The target is a plastid lipid-associated protein/fibrillin conserved domain-containing protein from Coccomyxa, possibly a single domain of it.

Target sequence: MDLKQFKQQIIQQSGDKNGLDRSSAQAQQISELINELETKGQLEDIKLTGTQWRLVYTSSTASSSGKIGPFIGRVFQVFPQDQLGQYINKVDFGLVKADLLANYKQPARDRIDVAFEYIHWQLGPLQFKQDISQGRPDTSGGFWKLSYTDEDFRVLYTNRGNVFVLVRE

Starting design, a 74-residue minibinder: DDDDVEFDKPEATVFSDMDKESAELILDALKFLLNGDPDGDGFGPPSDREVVRKVIDKYKDEFEKLFKKNGLKL

Predicted complex (target, then binder):
């Protein structure tokens, strides 16, 4: 069994648009590779603080997948070294950028709870902050179930059941 | 609140130099900010839309010119 080969195949088959341009058959193949990784691998404890991760695959078509209309941006999770219990979900389309600042806690080894605070928007020369901590219950936070984690690869499922696969950068 | 809106380098002409694809991206971002993400694991419609409306109102003429120039409408 070679976990490295599963990780490489997932990255290669996902393409460079977070998997959002894959056919249903291609998405099914990627899902099967993820299932093999989860079955044969294990959930390692890692230090998130000071790390940065790029989204390579998701089953979500919402904005957290990097999609706004027909545009697909690059998505990153950044865990700042000096901001304990916080992370930034960055979505980058070039002229438009959205940095979602969130608080997190890990109540269990396989679970991270997330509460959203602000989105910092950049629209060309404009920057503004939008408070989203007072939003609807389904938009102000959630949780991740962690199914696979090692030093360079993470697989998690959101409270809505969508998978997110991230690689360390 | 008004202190949540700022320019890094305010330029009166920054929108007028955008090509059509850039204008379409700005338009879709504004539509998302106004209407939110209808499905999935997005961050959805924000609870505080007043900041978004203030930004749109403040630069209404610039956005309308940009969109009209490119055959777009907010």
């Amino acid at each position: 069994m070679d976990l490295k080969q599963f990780k490489q195949q997932i990255i290669q088959q996902s393409g460079d648009k977070n998997g959002l341009d894959r056919s249903s058959a291609q998405a099914q193949q990627i899902s099967e590779l993820i299932n093999e990784l989860e079955t044969k691998g294990q959930l390692e404890d890692i230090k998130l603080t000071g790390t940065q991760w790029r989204l390579v695959y998701t089953s979500s078509t919402a904005s957290s997948s990097g999609k706004i209309g027909p545009f697909i941006g690059r998505v990153f999770q950044v865990f700042p070294q000096d901001q304990l219990g916080q992370y930034i979900n960055k979505v980058d389309f070039g002229l438009v950028k959205a940095d979602l600042l969130a608080n997190y806690k890990q109540p269990a080894r396989d679970r991270i709870d997330v509460a959203f605070e602000y989105i910092h928007w950049q629209l060309g020369p404009l920057q503004f902050k939008q408070d989203i901590s007072q939003g609807r219950p389904d938009t102000s936070g959630g949780f991740w179930k962690l199914s696979y984690t090692d030093e360079d690869f993470r697989v998690l499922y959101t409270n809505r059941g969508n998978v997110f696969v991230l690689v360390r950068e | 609140d008004d202190d949540d809106v700022e320019f890094d380098k305010p330029e009166a002409t920054v929108f007028s130099d955008m090509d059509k694809e850039s204008a379409e991206l700005i338009l879709d971002a504004l539509k998302f900010l106004l209407n939110g993400d209808p499905d999935g694991d997005g961050f959805g419609p924000p609870s505080d839309r007043e900041v978004v409306r203030k930004v749109i109102d403040k630069y209404k003429d610039e956005f309308e010119k940009l969109f009209k120039k490119n055959g777009l409408k907010l």

All structures and statements about binding here come from computation rather than experiment.

## Design 1: F7Y, A29K, D39Q, D41G

In the binder, Phe7 has no lasting target contact, Ala29 in helix 1 rests against target Val96, and Asp39 grazes target Ala62. Binder Asp41 hydrogen-bonds to target Thr158 and lies against it and Arg160. Together, the substitutions are expected to reduce affinity sharply. No reliable binding arrangement emerges. A charged lysine facing valine is a plausible cause, but its effect cannot be separated from the others.

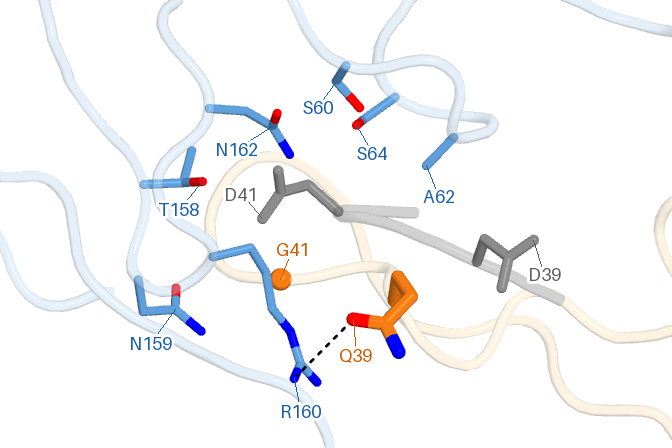
D41G and D39Q near target Ala62, Thr158 and Arg160, with old side chains in gray, new ones in orange and target residues in blue. Here and below, any dashes link polar atoms that lie close in one sampled model; the text counts only contacts that most of the models share.

## Design 2: E6D, F7W, F15Q, A29L

Binder Glu6 brushes target Gln127, while Phe7 has no regular partner. Binder Phe15 covers target Pro125 and Leu126, and Ala29 meets target Val96. This design comes out far behind the starting design in the prediction, and the complex cannot be modelled with confidence. Glutamine may weaken a hydrophobic patch, or leucine may crowd Val96. Both designs so far enlarge binder residues 7 and 29, so neither position is singled out.

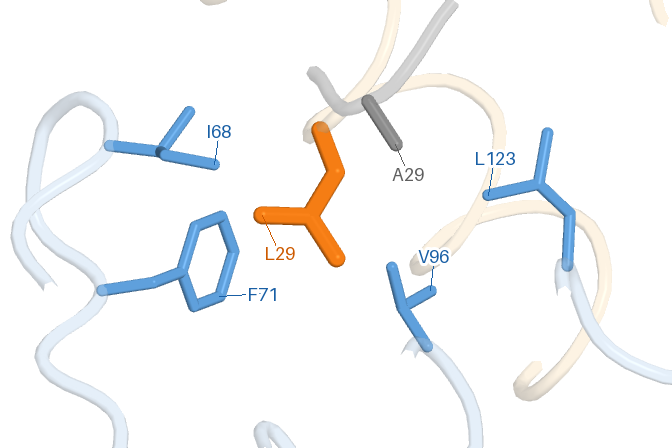
A29L with target Ile68, Phe71, Val96 and Leu123.

## Design 3: D37K

Binder Asp37, in a loop, touches target Ala62 and hydrogen-bonds to Ser63, including its backbone. Reversing the charge leaves predicted affinity about the same. Lys37 finds no stable partner, while binder Phe43 picks up target Leu166. The Ser63 bonds appear dispensable here, or the new contact offsets their loss. The starting design remains the working design.

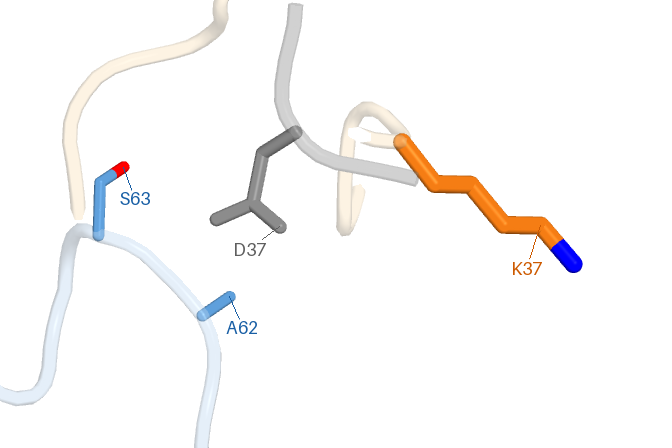
D37K beside target Ala62 and Ser63.

## Design 4: Y59F

Binder Tyr59, in helix 2, leans on target Leu126. Without its hydroxyl, the design comes out level in the prediction. Phe59 keeps that contact, although binder Val51 loses target Phe128. The ring probably supplies what Leu126 needs.

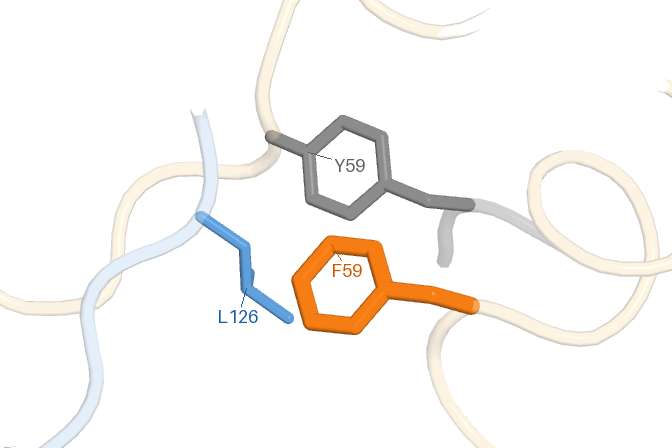
Y59F next to target Leu126.

## Design 5: D4N

Near the binder's N-terminus, Asp4 only skims target Lys129. The substitution is not expected to change affinity appreciably. Asn4 forms a backbone-to-backbone hydrogen bond with target Asp131. Binder Met18 also gains target Pro125, while binder Asp37 leaves Ala62. A bond made by a possibly flexible tail may be worth little.

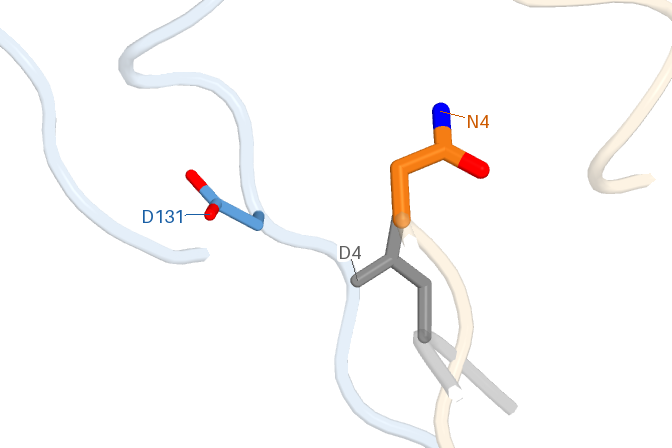
D4N near target Asp131, with the old binder superimposed on the new pose.

## Design 6: I26W

Binder Ile26, in helix 1, sits against target Leu123. Tryptophan here is expected to reduce affinity, and the model yields no dependable placement of the binder. Both residues are hydrophobic, so size and shape are the likely problem: a broad, rigid indole may not fit where isoleucine does.

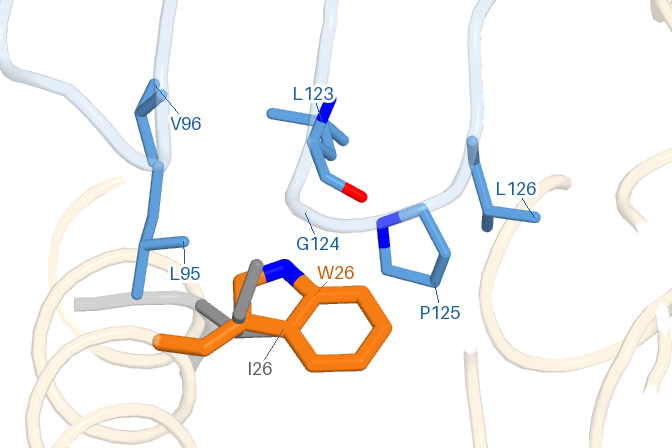
I26W among target Leu95, Val96, Leu123 and Leu126.

## Design 7: D4E

This substitution lengthens binder Asp4, which lies just within reach of target Lys129. The prediction puts it on a par with the working design. Glu4 still only skims the lysine, and binder Pro10 gains target Leu126. With asparagine also tolerated, position 4 seems to contribute little through its side chain.

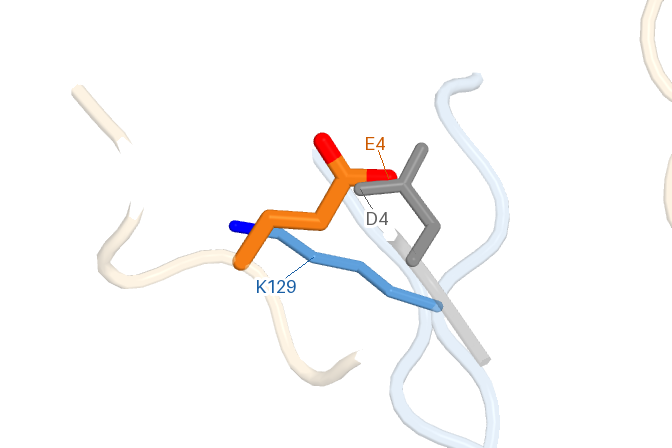
D4E near target Lys129, with the old binder overlaid on the new pose.

## Design 8: S47P

Binder Ser47 lies in the loop before helix 2, with no persistent target contact. Predicted affinity holds steady with proline. Pro47 brushes target Gln130, and binder Pro10 meets target Pro125. The loop apparently accepts a more restricted backbone without profiting from it.

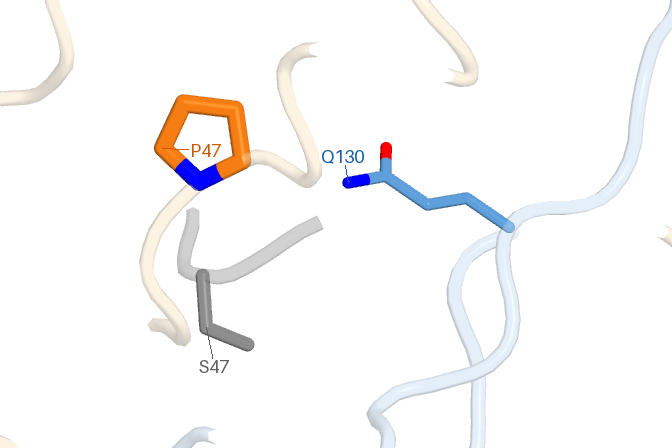
S47P near target Gln130, with the old binder superimposed on the new pose.

## Design 9: D41N

Binder Asp41 hydrogen-bonds to target Thr158 and rests against it and Arg160. Its neutral counterpart comes out neither ahead nor behind in the prediction. Asn41 moves to target Ala62, while binder Asp37 loses Ala62 and its bond to the Ser63 backbone. This polar loop seems able to rearrange at little cost.

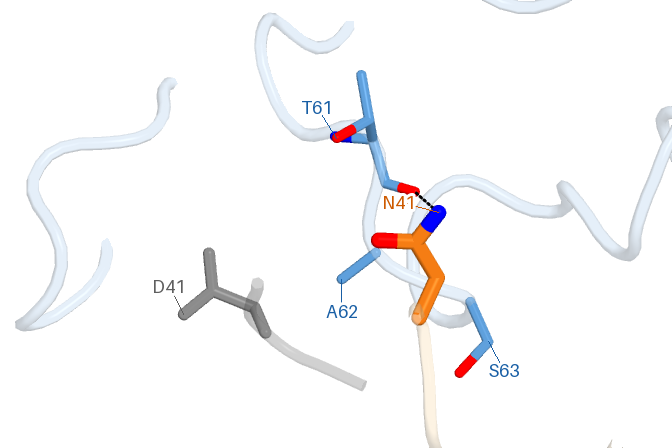
D41N by target Thr61, Ala62 and Ser63, with the old binder overlaid on the new pose.

## Design 10: E24M

Binder Glu24, in helix 1, makes glancing contact with target Phe71. Methionine leaves expected affinity essentially unchanged. Met24 does not engage the target consistently, which probably explains why its hydrophobicity brings nothing. Elsewhere, binder Asp41 gains hydrogen bonds to target Ser60 and Ser64, and binder Phe43 reaches target Val114. The packing of Asp37 against target Ala62 and of Asp41 against Thr158 is lost.

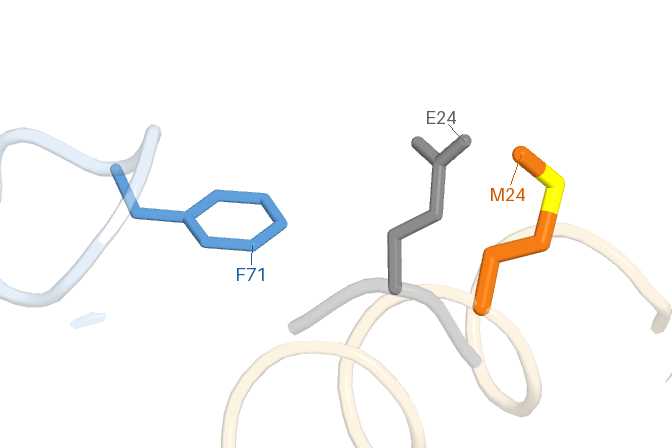
E24M beside target Phe71.

## Design 11: D28S

One helical turn along, binder Asp28 presses against target Phe71. Serine is expected to enhance affinity, and this becomes the working design. Ser28 touches the same ring, so no new partner explains the gain. A likely reason is that a carboxylate is costly to strip of water beside a nonpolar surface, whereas a small, neutral side chain is more easily accommodated.

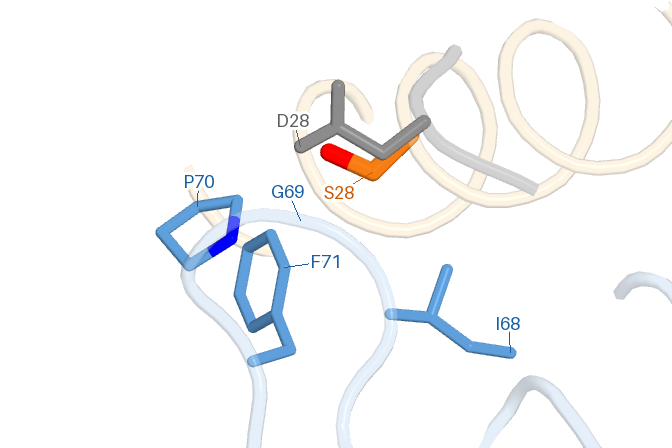
D28S with target Ile68, Gly69, Pro70 and Phe71.

## Design 12: S22Q, P45I, S47P, V55L

Binder Ser22, in helix 1, grazes target Leu95. The binder's loop residues Pro45 and Ser47 have no settled contacts, and its Val55, in helix 2, lies against target Phe128. The combination comes out far ahead in the prediction, and all four substitutions join D28S in the working design.

Gln22 now packs against target Leu95, Ile45 reaches target Phe116 and Ile132, and Leu55 keeps Phe128. Pro47 stays clear of the target. Binder Ile26 adds Leu95, Asp39 forms a salt bridge with target Arg160, and Asp41 bonds to target Ser60, although binder Phe32 loses target Ile68. Fuller hydrophobic packing, notably at position 45, is a reasonable explanation, but no substitution can take sole credit. S47P alone made no difference earlier.

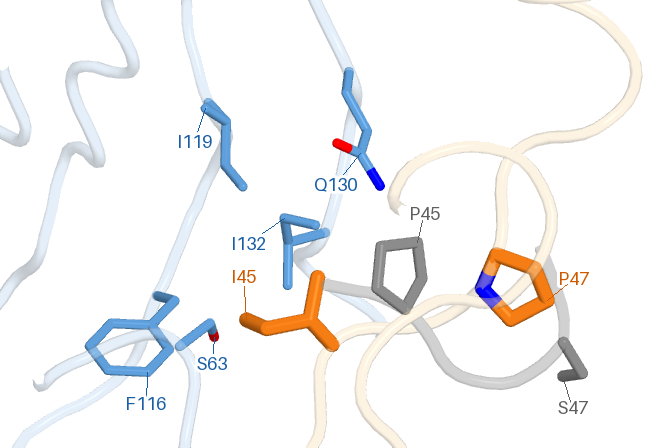
P45I and S47P near target Phe116, Gln130 and Ile132.

## Design 13: E6A, L25D, F32G, D39S

In the working design, Glu6 shares a backbone hydrogen bond with target Gln127, and Asp39 pairs with target Arg160. Binder Leu25 contacts target Phe71, Phe93 and Val96, while binder Phe32 meets target Ser63 and Trp121. These substitutions are expected to reduce affinity.

Ala6 disengages, Asp25 retains only Phe71, Gly32 merely brushes target Ile68 and Gly69, and Ser39 bonds to target Ser64. The binder shifts, with its Phe7 leaving target Leu126 and its Glu21 leaving Phe71. Removing a ring and putting a charge against a hydrophobic patch probably both hurt, though the lost salt bridge may also matter.

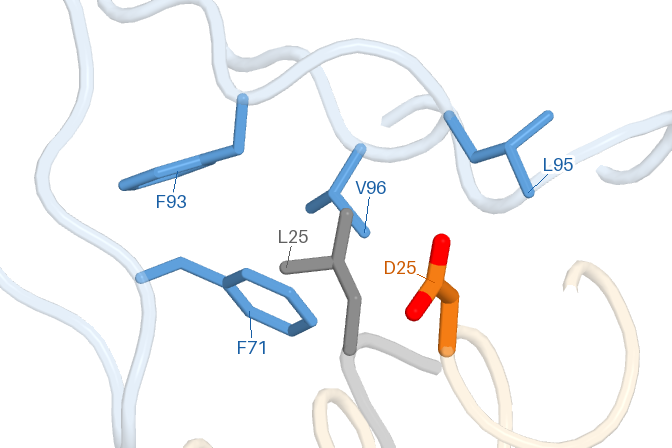
L25D facing target Phe71, Phe93, Leu95 and Val96.

## Design 14: E24Y

Binder Glu24 now rests against target Phe71. With tyrosine, the design comes out even with the working design in the prediction and is not carried forward. Tyr24 covers target Pro70 as well as Phe71. Since methionine was also neutral, this position probably lies at the rim, where added hydrophobic surface counts for little.

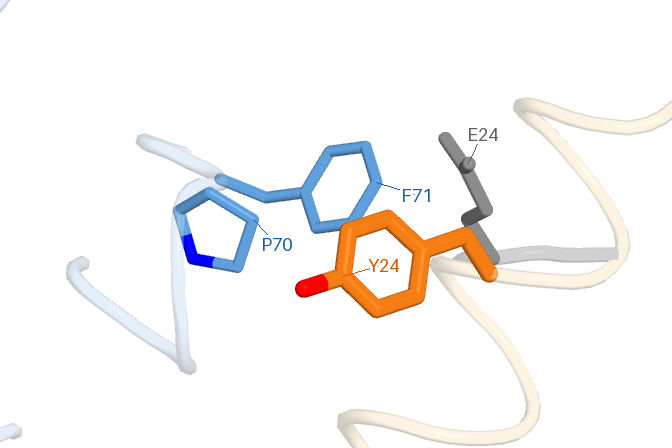
E24Y beside target Pro70 and Phe71.

## Design 15: E6T, D8E, F32I, D37E

Binder Glu6 bonds through its backbone to target Gln127, and Asp8 skims target Pro125. Binder Phe32 lies against target Ser63 and Trp121, and Asp37 hydrogen-bonds to that serine. The new design falls behind in the prediction.

Thr6 and Glu37 preserve the hydrogen bonds, and Glu8 stays peripheral. Ile32 keeps Trp121 but exchanges Ser63 for target Ile68. Binder Ser28 moves from target Phe71 to Ile68, and binder Phe43 loses target Val114 and Gly142. Isoleucine may fill the space less well than a flat ring, but the cause is not isolated.

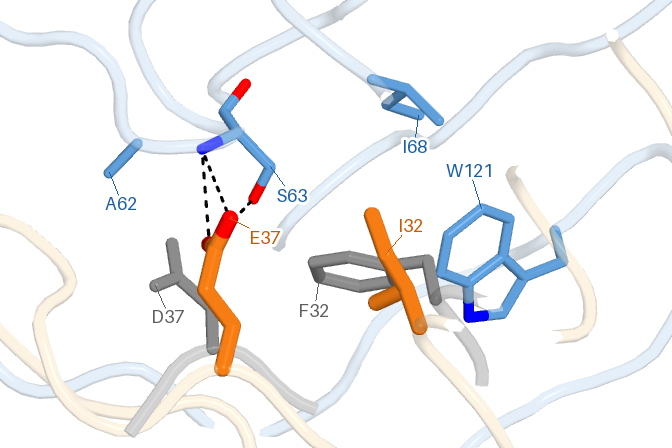
D37E and F32I with target Ala62, Ser63, Ile68 and Trp121.

## Design 16: Q22E, D37K, G40N, D48S

Binder Gln22 lies against target Leu95, and Asp37 bonds to target Ser63. Binder Gly40 grazes target Ala62, and Asp48 touches target Gln130. Affinity is expected to drop with this combination, so the working design stands.

Glu22 stays on Leu95, and Lys37 loses its contacts. Asn40 touches target Thr139 and hydrogen-bonds to target Asn159 and Arg160, while Ser48 bonds to Gln130. However, the binder shifts, separating its Phe7 from target Leu126, Glu21 from Phe71 and Ile26 from Leu95. The new polar bonds may not repay that lost packing. D37K was tolerated in the starting design, which casts some suspicion on the charge at 22 or the loss of glycine's flexibility.

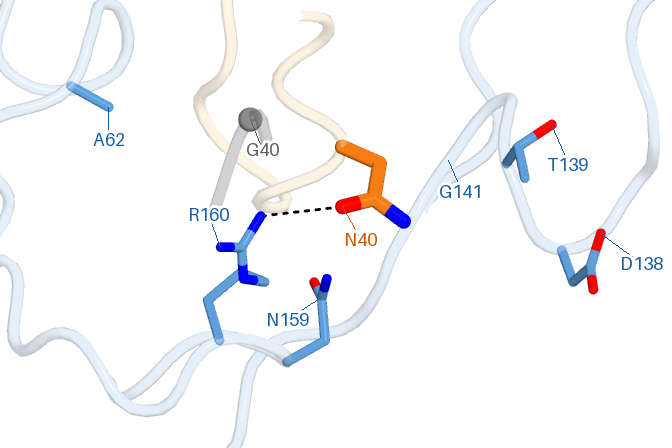
G40N near target Ala62, Thr139, Asn159 and Arg160.

## The final design

Design 12 is the best overall, carrying S22Q, D28S, P45I, S47P and V55L. It comes out far ahead of the start in the prediction, with a confidently modelled interface.

Final sequence: DDDDVEFDKPEATVFSDMDKEQAELILSALKFLLNGDPDGDGFGIPPDREVVRKLIDKYKDEFEKLFKKNGLKL

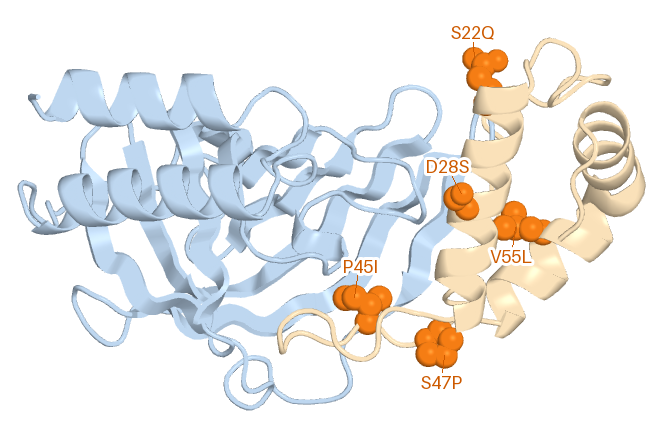
The final complex, with the target in pale blue, the binder in pale orange and side chains that differ from the start as orange spheres.

## What this target wants

The predictions favor broad hydrophobic packing with well-matched side chains. In binder helix 1, this means aliphatic Leu25, Ile26, Leu30 and Leu33, a small Ala29 and an aromatic Phe32. Between them, these cover target Phe71, Phe93, Leu95, Val96, Trp121, Leu123 and Phe128. Position 28 does better small and neutral beside Phe71, and the favored design has uncharged glutamine at 22 against Leu95.

Binder Phe7, Phe15, Tyr59 and Phe63 gather around target Leu126, with phenylalanine serving equally well at 59. Binder Val51 and Leu55 cover target Phe128. In the binder's long loop, Phe43 and Ile45 extend the packing to target Val114, Phe116 and Ile132. Its aspartates 37, 39 and 41 add polar contacts with target Ser63, Arg160 and Thr158, although 37 and 41 each tolerated a change in the starting design. Binder positions 4, 24 and 47 appear permissive.

The clearest features to avoid are tryptophan at 26 and aspartate at 28. Evidence from combined substitutions also argues, less firmly, against bulk at 29, negative charge at 22 or 25, and losing the ring at 15 or 32. The predictions do not favor new hydrogen bonds that come at the expense of hydrophobic packing.